Biochemist: The target is a transcriptional regulator from Serratia: MKALIGVMPEELIRKRILAIAKGEYQPQEREPKVWFTSMIALAQVLSNENIALLRLIDTARPETISQLAELSGRQVSNLSTTLKTLSGHGLVALEKQGRSVKPRALFTDFEIIVDQKLNARFSAA

The starting nanobody, numbered sequentially like the target, is: QVQLVESGGGSVQAGGSLRLSCAASGTTDSINVMGWFRQAPGKEREGVAALFLKYGVPYYADSVKGRFTVSLDNAKNTVYLQMNSLKPEDTALYYCAATSGIFSLGLPPEDYHYWGQGTQVTVSA

Structure prediction before any mutation:
Amino acid sequence: MKALIGVMPEELIRKRILAIAKGEYQPQEREPKVWFTSMIALAQVLSNENIALLRLIDTARPETISQLAELSGRQVSNLSTTLKTLSGHGLVALEKQGRSVKPRALFTDFEIIVDQKLNARFSAA
Amino acid sequence: QVQLVESGGGSVQAGGSLRLSCAASGTTDSINVMGWFRQAPGKEREGVAALFLKYGVPYYADSVKGRFTVSLDNAKNTVYLQMNSLKPEDTALYYCAATSGIFSLGLPPEDYHYWGQGTQVTVSA
Repeated sequence: MKALIGVMPEELIRKRILAIAKGEYQPQEREPKVWFTSMIALAQVLSNENIALLRLIDTARPETISQLAELSGRQVSNLSTTLKTLSGHGLVALEKQGRSVKPRALFTDFEIIVDQKLNARFSAA
Repeated sequence: QVQLVESGGGSVQAGGSLRLSCAASGTTDSINVMGWFRQAPGKEREGVAALFLKYGVPYYADSVKGRFTVSLDNAKNTVYLQMNSLKPEDTALYYCAATSGIFSLGLPPEDYHYWGQGTQVTVSA
């Protein structure tokens, strides 16, 4: 599954959300739904290690974070922190199943879009 | 590790009001959007309302605009759907839904990754 990832300063993301709510803007079909506020923020989250982790989750389909820790060779505490970060950016869903948490990779492949026309659309008030 | 529990469903006469609640627990600071969906027998699940939590911005389906209001109680991690001027056509199973992966605002059910079990709303003529 491939994500379309956009990069847009937070103030412009907010303006875009308000425009959508007011009916002044309708997102296009191929417009990104996952957004980062900068290329630096993007690089901190979509490291090679984190992309490999997403692919491992998708292929091995672990039932728990503990199983994923065994498969990945990572400590559970570090893995939980990484998964929370990935979840906050819409790359992983964390589903509570009784007392355990099942991770689900939402994307394993990425297309990164920096679109000057889109950013410019929301730069002026 | 997001869990959603709906409440407040019931039976009411046309013209009446109901307030649905959706209590979120777990890693709720990673949730960007909470929404309400409904499904009547024999019909597809349809979006009703959504709230982009960070900015407090609501979005409504045209069929409920002006009658329904979505709001957030941050202290209780609870989203409400106030339903006024209810019609028999509003009869459905109502679901709360959430996503951490959407920096957009809309009602496509495929954008939502966490779902409650639903609460029944019945509006009699």

Structural biologist: All the structures and binding outcomes here are computed predictions, not measurements.

Biochemist: The first design changes the binder's serine 30 to glutamine, tyrosine 55 to serine, proline 58 to isoleucine and serine 100 to histidine. Tyr55 in CDR2 lies against the target's Arg14 and Ile17, Ser100 in CDR3 hydrogen-bonds to its Ser87 backbone, and the others only graze it. Does the nanobody bind more or less avidly?

Structural biologist: Far less avidly, the prediction says, and no reliable pose emerges. Losing the Tyr55 ring may matter, but the mutations can't be separated.

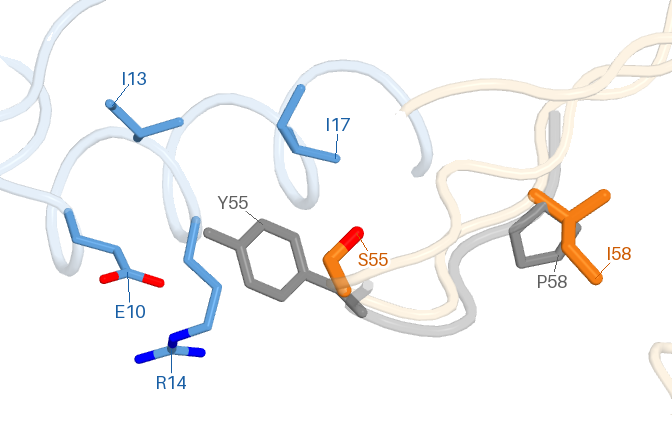
Tyrosine 55 to serine and proline 58 to isoleucine are overlaid on the earlier pose, with old side chains gray, new ones orange, and target Glu10, Ile13, Arg14 and Ile17 blue. Each close-up shows one of several predicted models, with close polar atoms joined by dashes; the discussion ignores those that don't recur across predictions.

Biochemist: Next come lysine 54 to tyrosine, glycine 101 to leucine, phenylalanine 103 to threonine and aspartate 111 to glutamine. Lys54 and Asp111 form salt bridges with target Glu10 and Lys33, respectively. Gly101 makes little contact, while Phe103 meets target Trp35 and hydrogen-bonds through its backbone to Arg16 and Lys33. Is binding up, down or flat?

Structural biologist: Predicted binding is sharply down from the start, with no dependable placement. Removing salt bridges and an aromatic ring together probably costs too much.

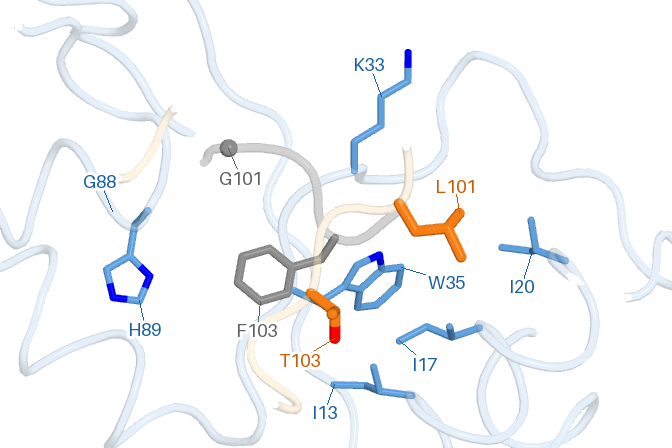
Phenylalanine 103 to threonine and glycine 101 to leucine appear near target Ile13, Lys33 and Trp35.

Biochemist: Take valine 57 to leucine, tyrosine 59 to phenylalanine, glycine 101 to tyrosine and phenylalanine 103 to tyrosine. In CDR2, Val57 touches Ile17 and Leu18 on a target helix, and Tyr59 touches its Ile20. What happens to affinity?

Structural biologist: Predicted affinity falls steeply. The pose is too uncertain for contacts to explain why.

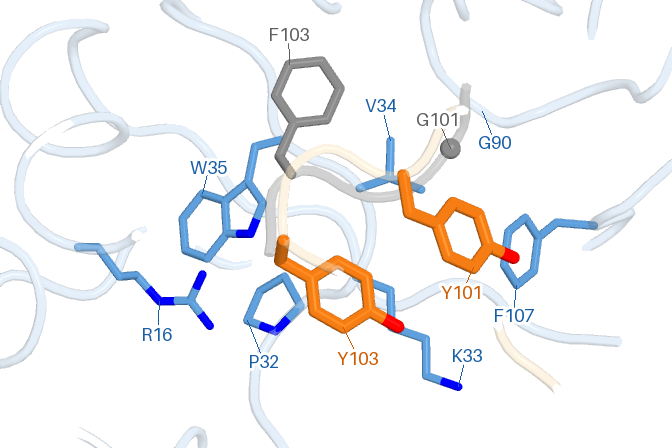
Phenylalanine 103 to tyrosine and glycine 101 to tyrosine appear near target Arg16, Lys33 and Trp35.

Biochemist: Gly101 skims the target's Lys33, Val34, His89 and Gly90. Does glycine 101 to tryptophan alone improve or spoil binding?

Structural biologist: It is predicted to spoil it. Trp101 contacts target Lys33, Gly90 and Phe107 and hydrogen-bonds to the Gly90 backbone. Binder Asn32 gains a bond to target Gly88, but Phe103 loses its bond to Arg16, so fitting the large ring may disturb the loop.

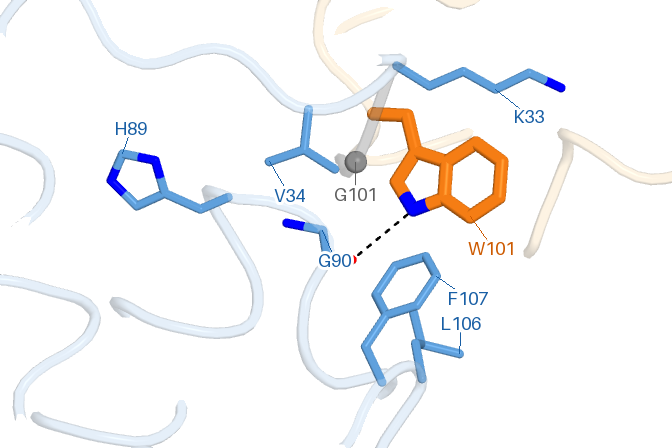
Glycine 101 to tryptophan is shown with target Lys33, Gly90 and Phe107.

Biochemist: Ser30 in CDR1 hardly reaches target Ser87 and Gly88. Is binding diminished by serine 30 to isoleucine?

Structural biologist: No, predicted binding is enhanced, making this the best design so far. Ile30 rests against target Lys84 and Gly88, probably burying helix surface that the small serine leaves exposed.

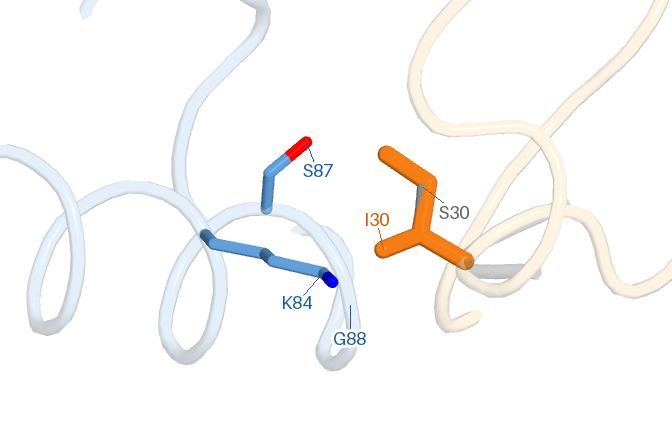
Serine 30 to isoleucine is shown with target Lys84, Ser87 and Gly88.

Biochemist: Keeping Ile30, does tyrosine 59 to valine, replacing the ring against target Ile20, give a firmer hold than the best design so far?

Structural biologist: No, the modelled hold is much weaker. Val59 touches target Ala21 instead. Despite some gains elsewhere, binder Ile102 loses target Lys33, and Phe103 loses Ile13 and Arg16. The shorter side chain may change how the nanobody sits.

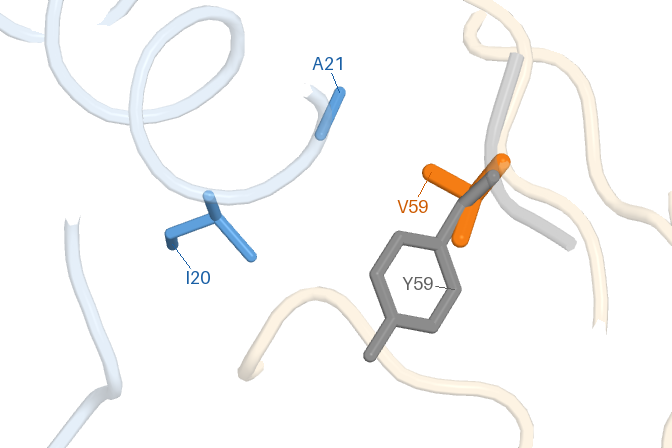
Tyrosine 59 to valine appears beside target Ile20 and Ala21.

Biochemist: Now serine 100 to glutamate, glycine 101 to threonine, isoleucine 102 to arginine and proline 108 to leucine. Ser100 and Gly101 currently bond to the backbones of target Ser87 and Gly88. Ile102 leans on target Lys33, which Pro108 just brushes. More avid binding, or less?

Structural biologist: Much less, by prediction, and without a trustworthy pose. Arginine near the positive Lys33 could be unfavorable, though nothing isolates it.

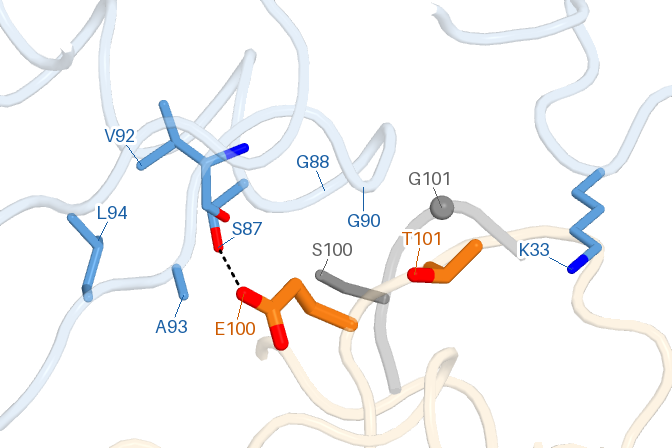
Serine 100 to glutamate and glycine 101 to threonine appear near target Lys33, Ser87 and Gly88.

Biochemist: Another design has serine 100 to leucine, glycine 101 to leucine, isoleucine 102 to proline and phenylalanine 103 to tyrosine. This stretch holds target Ser87, Gly88 and Lys33, with Phe103 against Ile13 and Trp35. Up, down or flat?

Structural biologist: Up in the prediction, so all four join Ile30. Leu100 makes a backbone hydrogen bond with target Gly90 and touches Ala93. Leu101 meets the target's Lys33, Pro102 its Val34 and His89, and Tyr103 its Ile13, Ile17, Trp35 and Thr37. Leu101 and Tyr103 each appear in earlier, poorer designs, so the combination probably matters, perhaps with proline shaping a more hydrophobic loop.

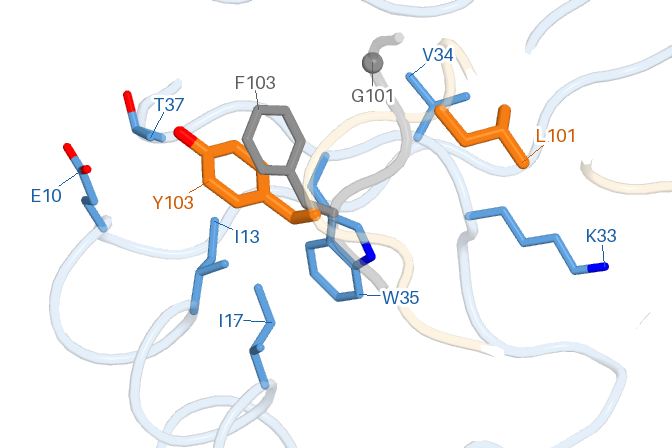
Phenylalanine 103 to tyrosine and glycine 101 to leucine appear with target Ile13, Lys33, Trp35 and Thr37.

Biochemist: With Pro102 against target Val34 and His89, what does proline 102 to aspartate do to affinity?

Structural biologist: It reduces the expected affinity. Asp102 scarcely reaches the target's Lys33 to Trp35 strand, and Tyr103 loses target Thr37. Proline's rigid, nonpolar ring apparently suits this spot better than a charge.

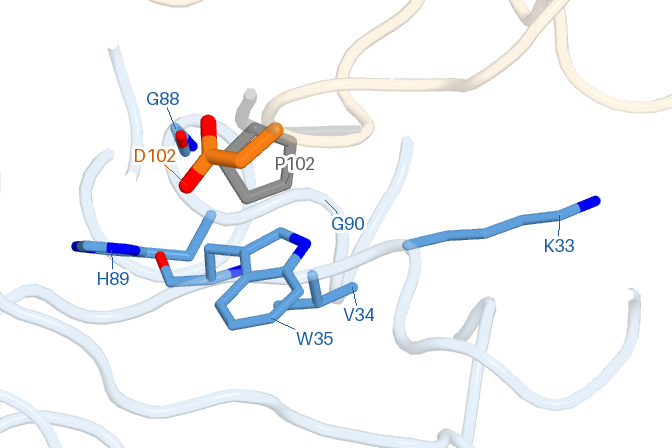
Proline 102 to aspartate is shown with target Lys33, Val34, Trp35 and His89.

Biochemist: Leu100 engages target Gly90 and Ala93. Does leucine 100 to phenylalanine help or harm binding?

Structural biologist: It harms predicted binding badly, leaving no convincing pose. The broad, rigid ring may not fit where leucine does.

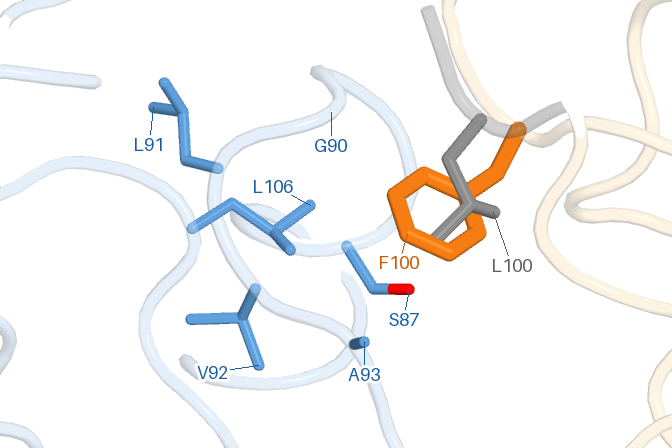
Leucine 100 to phenylalanine is shown with target Ser87, Gly90 and Ala93.

Biochemist: Phe52 in CDR2 sits on target Ile17. Does phenylalanine 52 to tryptophan diminish binding?

Structural biologist: Yes, computed binding is diminished. Trp52 keeps Ile17 and adds target Arg14, but Tyr55 loses the target's Ile17, Tyr59 its Ala21, and Leu101 its Lys33. The extra bulk probably displaces other binder residues.

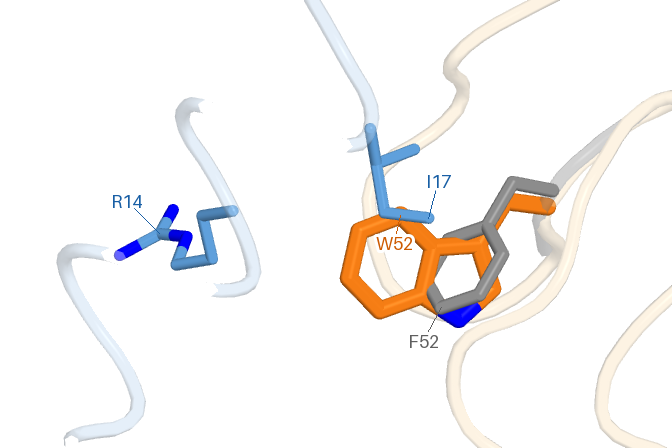
Phenylalanine 52 to tryptophan appears beside target Arg14 and Ile17.

Biochemist: Consider phenylalanine 52 to methionine, lysine 54 to glutamine, proline 102 to tyrosine and tyrosine 114 to glutamine. Phe52 contacts the target's Ile17, Lys54 its Glu10, Pro102 its Val34 and His89, and Tyr114 its Leu94 backbone. Is the target held more firmly than by the best design so far?

Structural biologist: No, far less firmly in the model, with no clear placement. Losing both the salt bridge and proline's constraint could contribute.

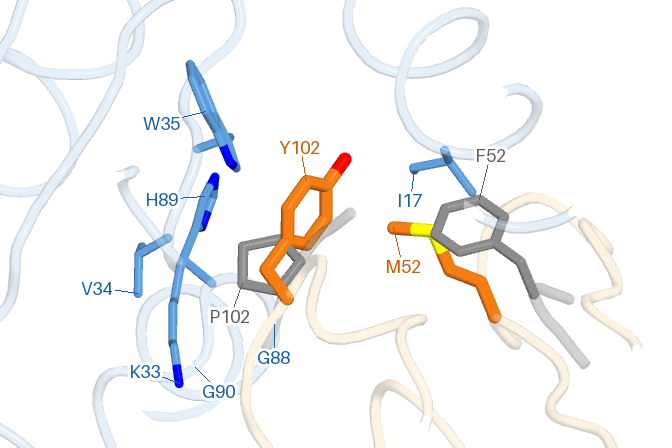
Proline 102 to tyrosine and phenylalanine 52 to methionine appear near target Ile17, Val34 and His89.

Biochemist: Tyr103 spans target Ile13, Ile17, Trp35 and Thr37. After tyrosine 103 to valine, is binding more or less avid?

Structural biologist: Less avid, the prediction suggests. Val103 retains only Ile17 and Trp35, and binder Tyr59 loses target Ile20. Valine seems too short to fill the space between helix and strand.

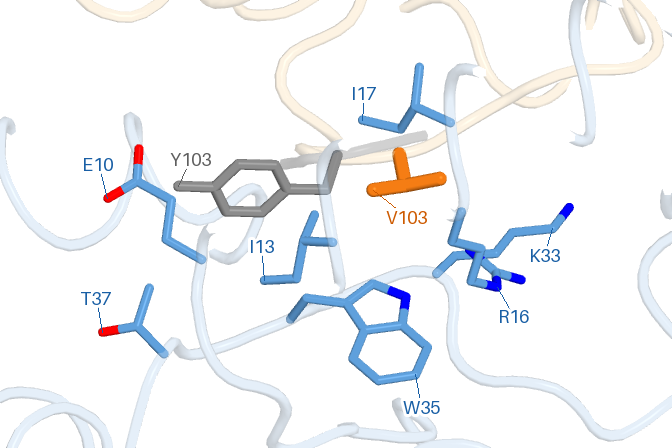
Tyrosine 103 to valine is shown with target Ile13, Ile17, Trp35 and Thr37.

Biochemist: Thr99 in CDR3 has no consistent target contact. Is binding up, down or flat with threonine 99 to serine?

Structural biologist: Predicted binding is up, and the mutation stays. Ser99 makes no lasting contact either, but Pro102 gains a backbone hydrogen bond with the target's Trp35, Ser104 settles against its Lys33, and Ile30 reaches its Ser87, while Tyr103 loses Ile17. The effect looks indirect: dropping a methyl group may let the loop seat better.

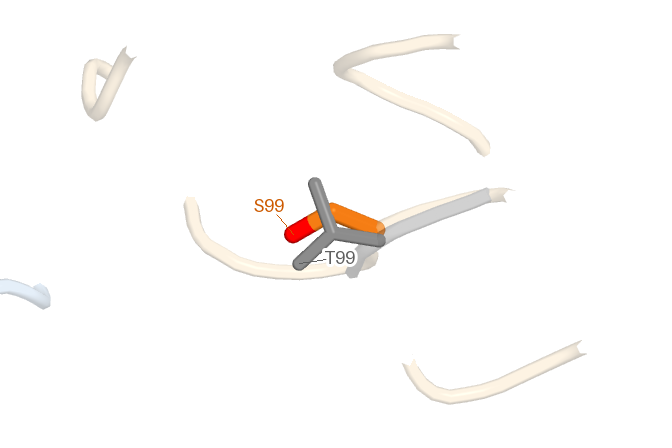
Threonine 99 to serine is shown with no target residue near enough to draw.

Biochemist: Asp111 in CDR3 lies against target Lys33 in a salt bridge. What does aspartate 111 to asparagine do to affinity?

Structural biologist: It lowers predicted affinity. Asn111 still touches Lys33 and hydrogen-bonds to it, but the salt bridge goes, as does binder Ser104's packing there. Since the shapes are similar, the charge probably matters.

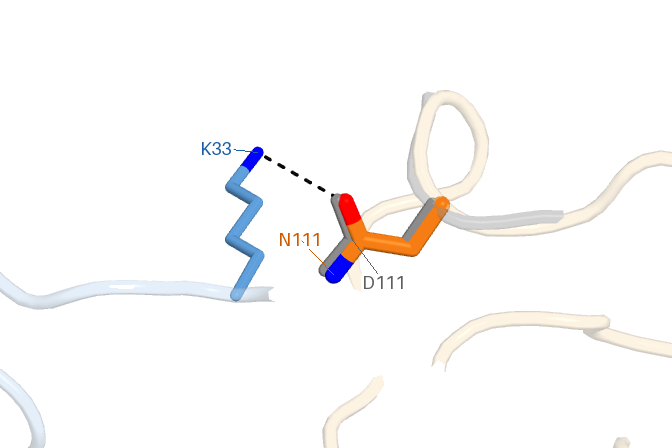
Aspartate 111 to asparagine appears beside target Lys33.

Biochemist: Which design is best overall?

Structural biologist: The one carrying Ile30, Ser99, Leu100, Leu101, Pro102 and Tyr103. It has a confidently modelled interface and is predicted to bind far better than the start: QVQLVESGGGSVQAGGSLRLSCAASGTTDIINVMGWFRQAPGKEREGVAALFLKYGVPYYADSVKGRFTVSLDNAKNTVYLQMNSLKPEDTALYYCAASLLPYSLGLPPEDYHYWGQGTQVTVSA

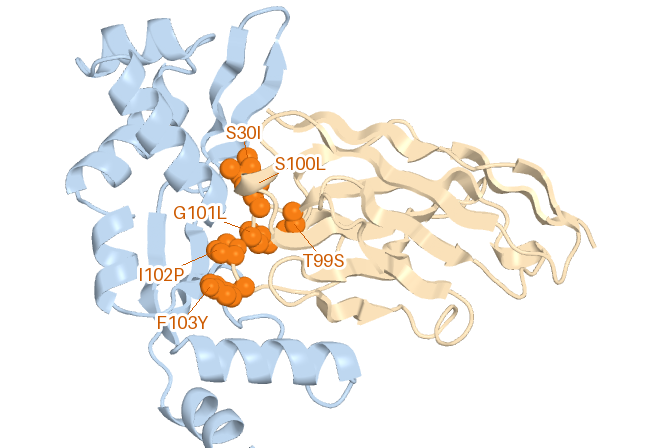
The whole final complex shows the target in pale blue, the binder in pale orange, and side chains that differ from the start as orange spheres.

Biochemist: What does this target want from a binder?

Structural biologist: The predictions favor closely fitted hydrophobic contacts supported by salt bridges. Binder Phe52, Tyr55, Val57 and Tyr59 cover the target helix around Ile17, while nonpolar Ile30 covers the one around Gly88. In CDR3, they favor leucines at 100 and 101 together with proline at 102 and an aromatic ring at 103 against target Trp35, preceded by a small serine at 99. Binder Asp29, Lys54 and Asp111 pair with target Lys84, Glu10 and Lys33, though only the charge at 111 is tested alone.

They disfavor oversized rings at binder positions 52, 100 and 101, shrinking the tyrosines at 59 or 103 to valine, putting aspartate at 102, and neutralizing Asp111.